Editing a minibinder against calpastatin

The target is calpastatin, or possibly one domain of it: MSDRHDLQRFVSAQETVWQQVIAELRSGHKRTHWMWFVFPQLQGLGHSAMARRYAISGLDEATAYLEHELLGSRLKTCCEIVNSLEGASVAQVFGHPDDLKFHSSMTLFAHVAGEQSPYQAALIKYFNGQEDAQTLRLLKQ

The starting design is a minibinder of 77 residues: MFEGLSKEEILELVKEELTKALEKDSDDSISSAYFLAEQGNVKGKEKDIKLIEELKEKYKDDPKKVKAIEEIIKKLQ

The predicted pose of the binder on its target:
């Protein structure tokens, strides 16, 4: 139980597809299936097997995720690439429903990382600074 | 990726996710089924493939669903 949250599940999933993830994000168009474990969201939002497996259980796990040397740096990198894109909406980058997952994920991690984080910058750029209401509701439980 | 699950268990998850996707028209469940089939590295037995192919007849009037079924079959072979 050295990995209390089983963050290894994210490391393992990302390892097989990481270069593809980066290439797609830099192109401004997600094409393959990786959203669940690259931009994770809070538990209770998705109901597929992948959504449940890669759900973040709460703020303690989100904090551990950001403090993880590999996972934290990878999330920051991915978010900064998305924030650097010009002339595209999140719907154009991610498609539906992955645009909603991006909003939820950035809301979660902005709560942990704070207002000077790239996750808050994503909320400002793509969502007019508005947080995802479903994520906020689940965090209050 | 699916440590602790047998290949048979992973195959059952693929079938469940595909069924959910087809019944509920859920893009996330379709994506989940694709990912499970590909990353689980699971080969379906001939009878499992035949059962999934029967879904093509049930949904034959929906080209999006037929395509999803065909792609899942391809990944399981």
């Amino acid at each position: 139980m050295s990995d209390r949250h089983d963050l290894q599940r994210f490391v393992s999933a990302q390892e097989t597809v990481w270069q593809q993830v980066i290439a797609e994000l830099r192109s401004g168009h997600k094409r393959t299936h990786w959203m669940w474990f690259v931009f994770p969201q809070l538990q209770g939002l998705g109901h597929s097997a992948m959504a449940r497996r890669y759900a973040i259980s709460g703020l303690d796990e989100a904090t551990a995720y950001l403090e993880h040397e590999l996972l934290g740096s990878r999330l920051k990198t991915c978010c900064e690439i998305v924030n650097s894109l010009e002339g595209a909406s999140v719907a154009q980058v991610f498609g539906h429903p992955d645009d909603l997952k991006f909003h939820s994920s950035m809301t979660l991690f902005a709560h942990v990382a704070g207002e000077q984080s790239p996750y808050q910058a994503a909320l400002i750029k793509y969502f007019n600074g508005q947080e995802d209401a479903q994520t906020l509701r689940l965090l209050k439980q | 990726m699916f440590e602790g699950l047998s290949k048979e268990e992973i195959l059952e998850l693929v079938k469940e996710e595909l069924t959910k996707a087809l019944e509920k028209d859920s893009d996330d469940s379709i994506s989940s089924a694709y990912f499970l089939a590909e990353q689980g590295n699971v080969k379906g037995k001939e009878k499992d493939i035949k059962l999934i192919e029967e879904l093509k007849e049930k949904y034959k009037d929906d080209p999006k669903k037929v395509k999803a079924i065909e792609e899942i079959i391809k990944k399981l072979q």

The site on the target combines helical residues, including Ala49, Met50, Arg53 and Lys101, with loop residues such as His33, Trp36, Phe37, His47 and Ser48. At the start, the binder's second helix supplies most of the contacts, through Asp28, Ser31, Ser32, Tyr34, Phe35 and Leu36, joined by Glu17 in the first helix and Phe2 in the N-terminal loop. All structures and outcomes here are computed, not measured, and real binding may differ. Each variant is compared with the baseline, the best design up to that point.

Problem: What happens when the binder's Lys24, in the first helix, is changed to Glu?

Solution: Predicted affinity is about the same, and the baseline stands. Neither side chain keeps a steady contact with the target, which probably explains why reversing the charge matters so little.

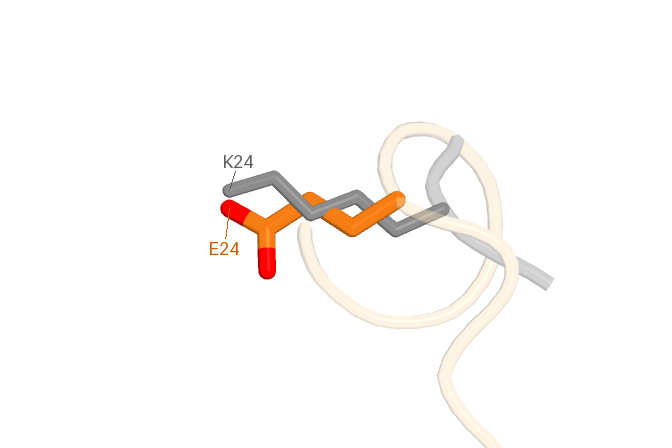
Lys24 to Glu, with no target residue near enough to draw; in the close-ups the old side chain is gray, the new one orange and target residues blue. Only one of the repeated predictions is pictured each time, with dashes for its possible hydrogen bonds; some don't hold up in repeat predictions, and the text doesn't count them.

Problem: How does the design respond to Gln39 to His, in the second helix?

Solution: This edit is expected to enhance affinity greatly, and it enters the baseline. Gln39 only grazes the target's Thr16, and His39 only grazes the neighboring Val17. The ring may suit this edge of the site better than a flexible amide, but such faint contacts do not explain so large a gain.

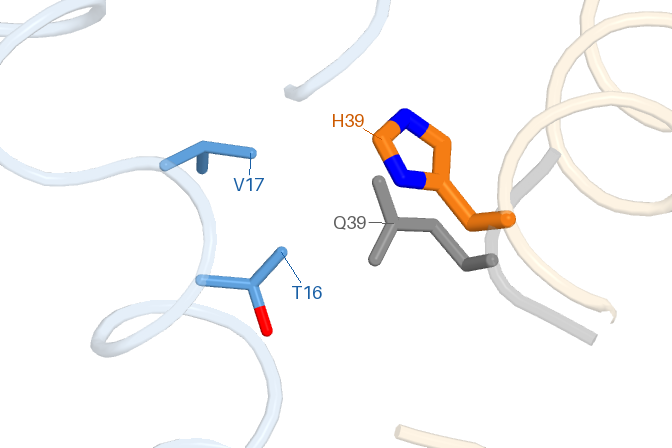
Gln39 to His, with the target's Thr16 and Val17.

Problem: What does Leu36 to Glu do in the same helix?

Solution: Predicted affinity is far lower, and Leu36 stays. The leucine rests against the target's Met50, whereas the Glu variant cannot be placed on the target with confidence. A likely reason is that a carboxylate gives up favorable interactions with water when it lies against a nonpolar methionine, and gets little in return.

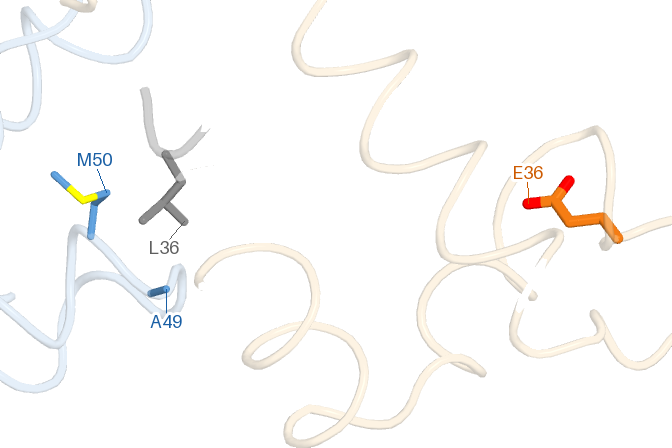
Leu36 to Glu, laid onto the baseline's pose, with the target's Ala49 and Met50.

Problem: One residue earlier, what is the effect of Phe35 to Arg?

Solution: The predicted effect is strongly negative, so the edit is dropped. Arg35 lies against the same target residues as Phe35, namely His33, Trp36, Phe37 and Met50, but this largely aromatic, nonpolar patch probably suits a phenyl ring better than a charged group. Elsewhere, the binder's Lys20 loses a hydrogen bond to the target's His47 backbone, Asp27 leaves the target's Pro97, and Leu36 leaves Met50.

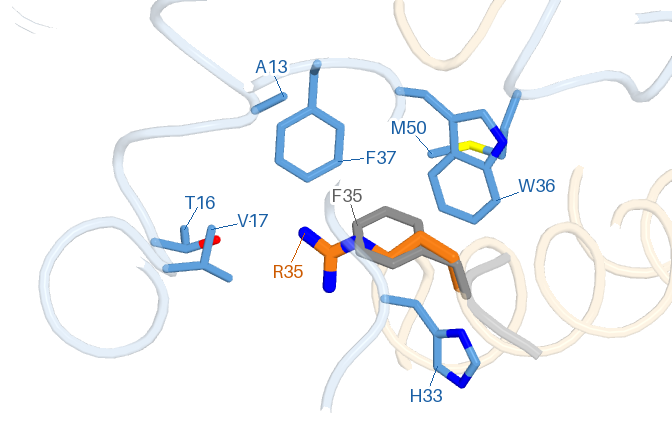
Phe35 to Arg, with target residues including His33, Trp36, Phe37 and Met50.

Problem: In the binder's N-terminal loop, what comes of Leu5 to Val?

Solution: The modelled interaction is essentially unchanged, and Leu5 is retained. Both side chains merely brush the target's Arg53, so the shorter one appears to have little to lose.

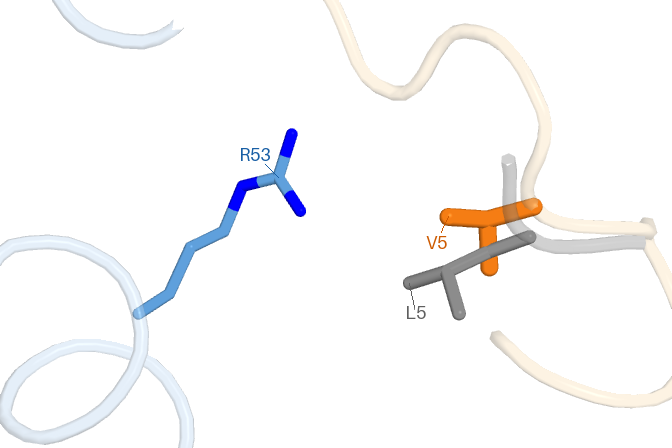
Leu5 to Val, beside the target's Arg53.

Problem: How does Glu17 to Tyr, in the first helix, fare?

Solution: It is computed to be highly unfavorable and is not kept. Glu17 sits against the target's Ser48 and Ala49 and hydrogen-bonds to the Ala49 backbone. With Tyr, no reliable arrangement of the complex emerges. The bulky ring may be unable to fit here or to replace the carboxylate as a hydrogen-bond acceptor.

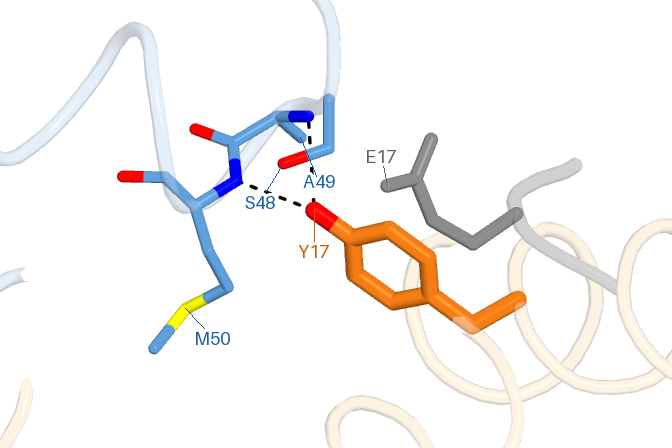
Glu17 to Tyr, with the target's Ser48, Ala49 and Met50.

Problem: A helical turn away, what follows from Leu13 to Glu?

Solution: The edit is expected to reduce affinity, and the baseline keeps Leu13. Either residue makes only marginal contact with the target's Ala49, so the contacts do not account for the loss. Possibly a charge is poorly suited to the space beside alanine's methyl group.

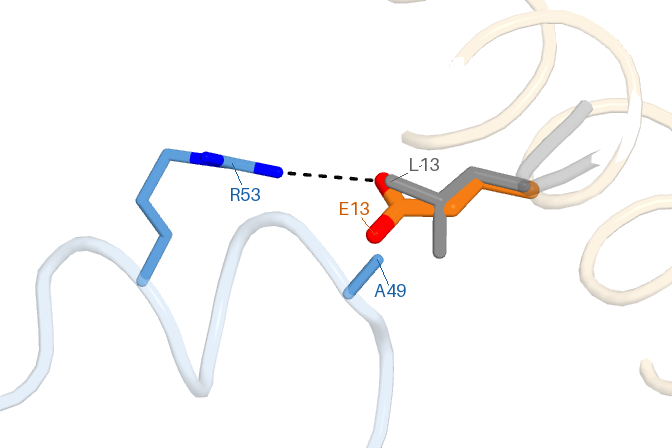
Leu13 to Glu, with the target's Ala49 and Arg53.

Problem: What does the loop edit Glu3 to Ser do?

Solution: The predicted effect is neutral, and Glu3 remains. The glutamate hardly reaches the target's Arg53, while Ser3 hydrogen-bonds to it through the binder's backbone. Such a bond needs no particular side chain, and it brings no evident benefit here.

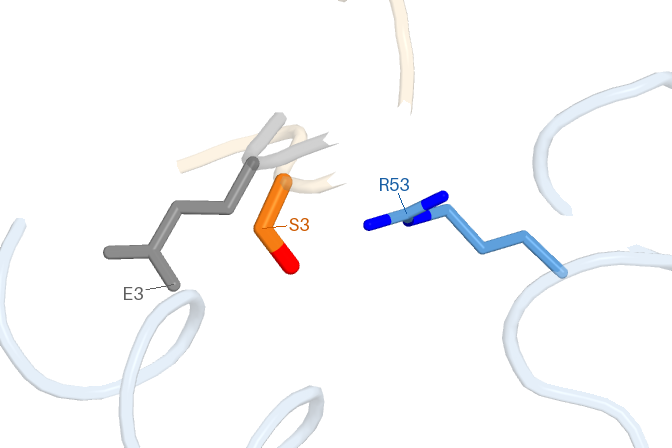
Glu3 to Ser, beside the target's Arg53.

Problem: In the second helix, what is the result of Ser29 to Tyr?

Solution: The modelled interaction gets stronger, and Tyr29 joins His39 in the baseline. Ser29 scarcely meets the target's Ser48, whereas the tyrosine lies against both His47 and Ser48. Covering this loop with a broad ring plausibly outweighs the accompanying loss of the hydrogen bond from the binder's Lys20 to the His47 backbone.

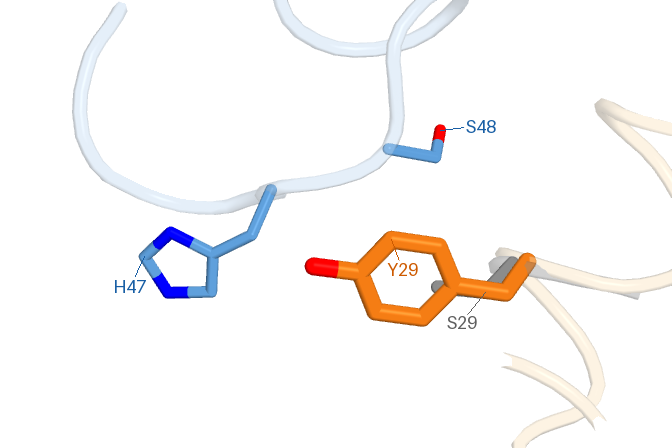
Ser29 to Tyr, with the target's His47 and Ser48.

Problem: Back in the N-terminal loop, how does Glu3 to Tyr compare?

Solution: Predicted affinity hardly moves, so the edit is left out. Where Glu3 only skims the target's Arg53, Tyr3 lies along the target's Asp6, Gln8, Arg9 and Ser12 and hydrogen-bonds to Asp6 and the Arg9 backbone. Its own backbone bonds to Arg53. These contacts may add little because polar surfaces already interact well with water.

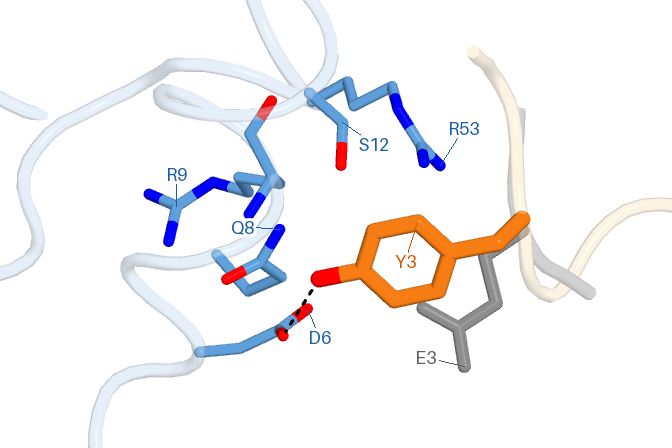
Glu3 to Tyr, with the target's Asp6, Gln8, Arg9, Ser12 and Arg53.

Problem: And what of Glu3 to Arg?

Solution: This is computed to be neither favorable nor unfavorable, and Glu3 stays. Arg3 forms a salt bridge with the target's Asp6, leans on Gln8 and makes the backbone hydrogen bond to Arg53. Acidic, small, aromatic and basic residues all fare alike, which suggests that this side chain contributes little overall.

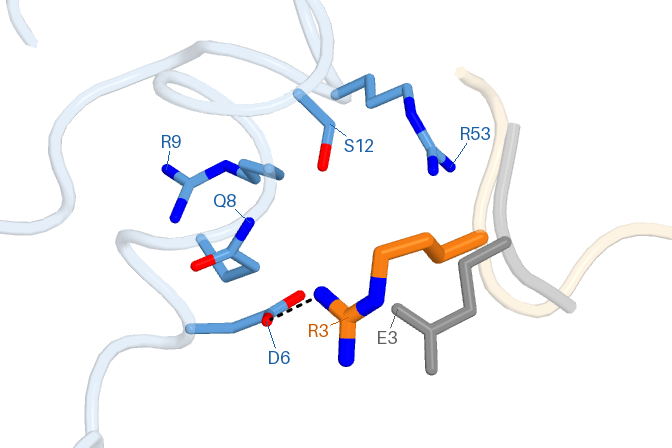
Glu3 to Arg, with target residues including Asp6, Gln8 and Arg53.

Problem: What happens with Asp27 to Lys, in the second helix?

Solution: No real change in affinity is expected, and the baseline is unaltered. Both residues rest on the target's Pro97. Proline has no charge to pair with, so this contact is probably indifferent to the sign of the binder's charge.

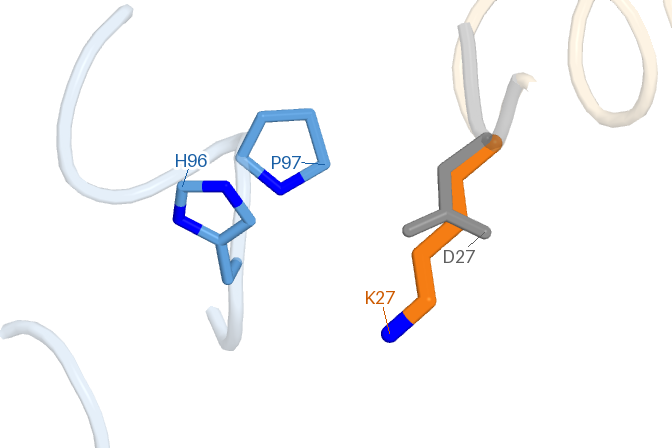
Asp27 to Lys, with the target's His96 and Pro97.

Problem: At the very start of the binder, what does Met1 to Gln do?

Solution: Predicted affinity is lower, and Met1 is kept. The methionine lies against the target's Ala13 and Thr16. Glutamine trades that packing for a hydrogen bond to Thr16, and the binder's Phe2 loses its hold on the target's Met50 and Arg53. The nonpolar side chain may help seat the whole loop.

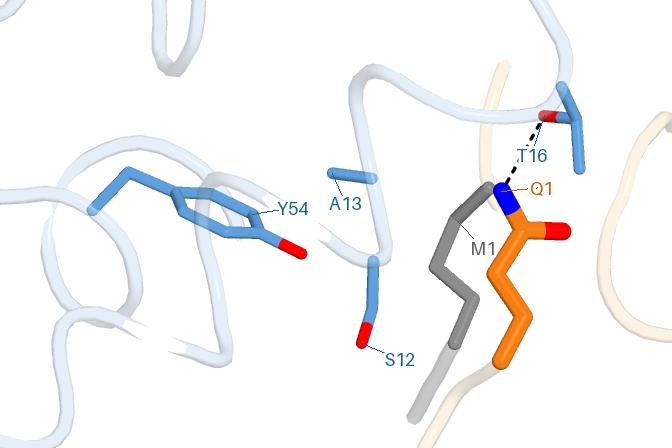
Met1 to Gln, with target residues including Ala13 and Thr16.

Problem: Returning to the first helix, what is the effect of Glu17 to Asp?

Solution: The predicted effect is positive, and Asp17 is carried forward. Like Glu17, it sits against the target's Ser48 and Ala49 and bonds to the Ala49 backbone. The binder's Leu13 now settles onto Ala49, while its Tyr34 leaves the target's His33. The shorter acid may let the helix approach more closely, and tight space would also fit the result with Tyr.

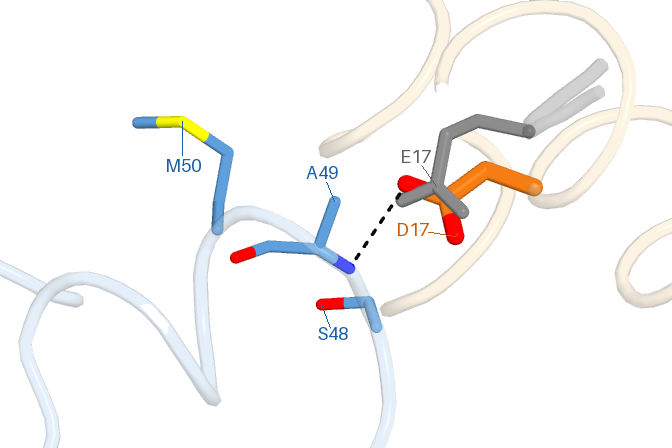
Glu17 to Asp, with the target's Ser48, Ala49 and Met50.

Problem: What comes of Leu51 to Lys, in the third helix?

Solution: The modelled interaction stays about as strong, and the edit is not adopted. Neither residue has a lasting contact with the target, so the added charge seems to have no bearing on the interface.

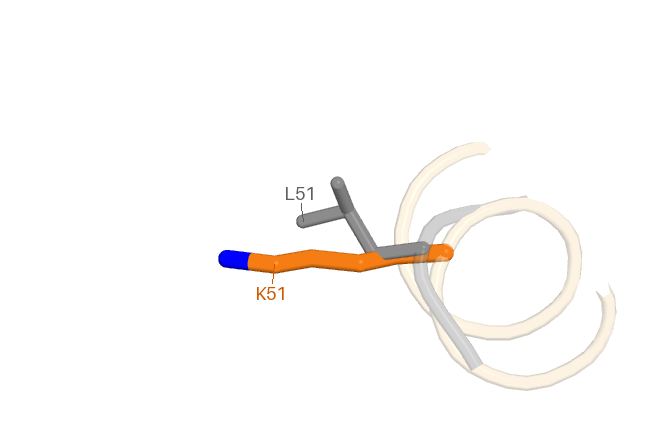
Leu51 to Lys, with no target residue close enough to show.

Problem: How does the loop edit Phe2 to Glu turn out?

Solution: It is computed to be unfavorable, and Phe2 remains. The phenyl ring lies against the target's Met50 and Arg53. Glu2 still touches Arg53, forms a salt bridge with it and hydrogen-bonds to the target's Tyr54, but it gives up Met50. The polar bonds apparently do not repay the lost nonpolar contact.

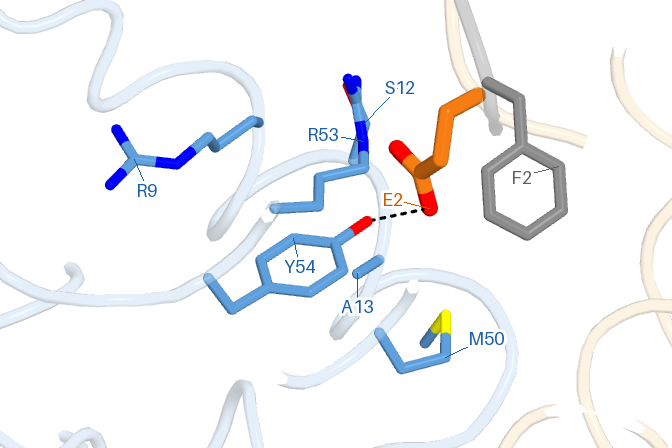
Phe2 to Glu, with target residues including Met50, Arg53 and Tyr54.

Problem: In the second helix, what follows from Ser32 to Phe?

Solution: The modelled interaction gets much weaker, so Ser32 stays. The serine tucks against the target's Met50 and hydrogen-bonds to its backbone, while the position of the Phe variant on the target is uncertain. Phenylalanine has no hydroxyl for that bond and is probably too large for the space, however well a ring might otherwise suit methionine.

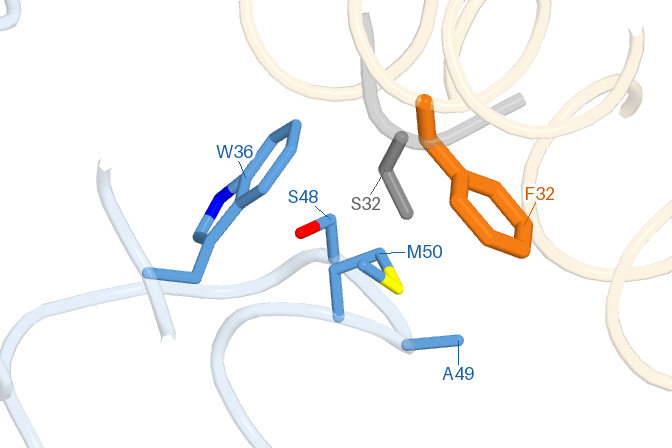
Ser32 to Phe, with the target's Trp36, Ser48, Ala49 and Met50.

Problem: What does Lys74 to Ser do in the fourth helix?

Solution: Predicted affinity is much the same, and Lys74 is retained. Neither residue engages the target steadily. The binder's Asp27 picks up contact with the target's Pro97 in this variant, without apparent benefit.

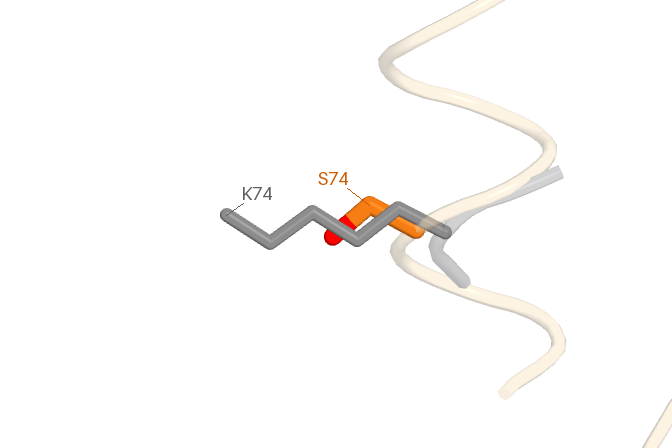
Lys74 to Ser, with no target residue within drawing range.

Problem: Next door, what is the result of Ile73 to Tyr?

Solution: The predicted effect is negligible, and the baseline holds. The larger ring, like the isoleucine, finds no consistent contact with the target, so it presumably has nothing to add to the interface.

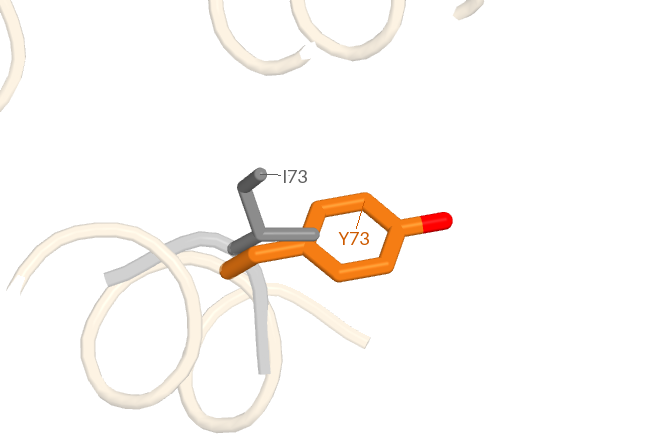
Ile73 to Tyr, with no target residue nearby to display.

The best design overall carries Gln39 to His, Ser29 to Tyr and Glu17 to Asp. Its predicted affinity is far higher than that of the start, and its interface is modelled with confidence. Its sequence is: MFEGLSKEEILELVKEDLTKALEKDSDDYISSAYFLAEHGNVKGKEKDIKLIEELKEKYKDDPKKVKAIEEIIKKLQ

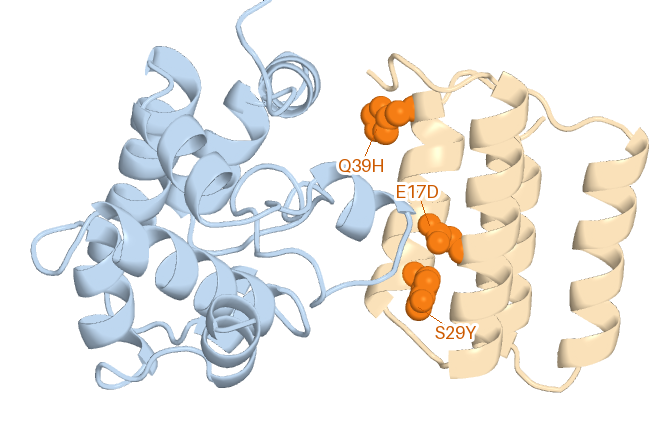
The whole final complex, with the target pale blue, the binder pale orange and the side chains that differ from the start as orange spheres.

The predictions favor a binder that surrounds the target's Met50 with nonpolar side chains: Phe2, Leu36 and Phe35, the last also covering the target's His33, Trp36 and Phe37. Close to the target's backbone they favor small hydrogen-bonding residues, with Ser32 at Met50 and Asp17 at Ala49. Around this core they favor Tyr29 over the target's His47 and Ser48, nonpolar Met1 and Leu13 against the target's Ala13 and Ala49 respectively, and His39, whose benefit the contacts leave unexplained. The binder's Asp28 hydrogen-bonds to the target's Trp36 and Ser48 and pairs with Lys101, and the binder's Ser31 rests on His33 and Trp36, though no variant tests either position.

The predictions argue against charged replacements at binder positions 2, 13, 35 and 36, a polar amide at position 1, and bulky rings at 17 and 32. Positions 3, 5, 24, 27, 51, 73 and 74 tolerate the edits tried but gain nothing from them. On this target, new hydrogen bonds and salt bridges at the rim are expected to be worth less than keeping the nonpolar packing and close backbone contacts around Met50.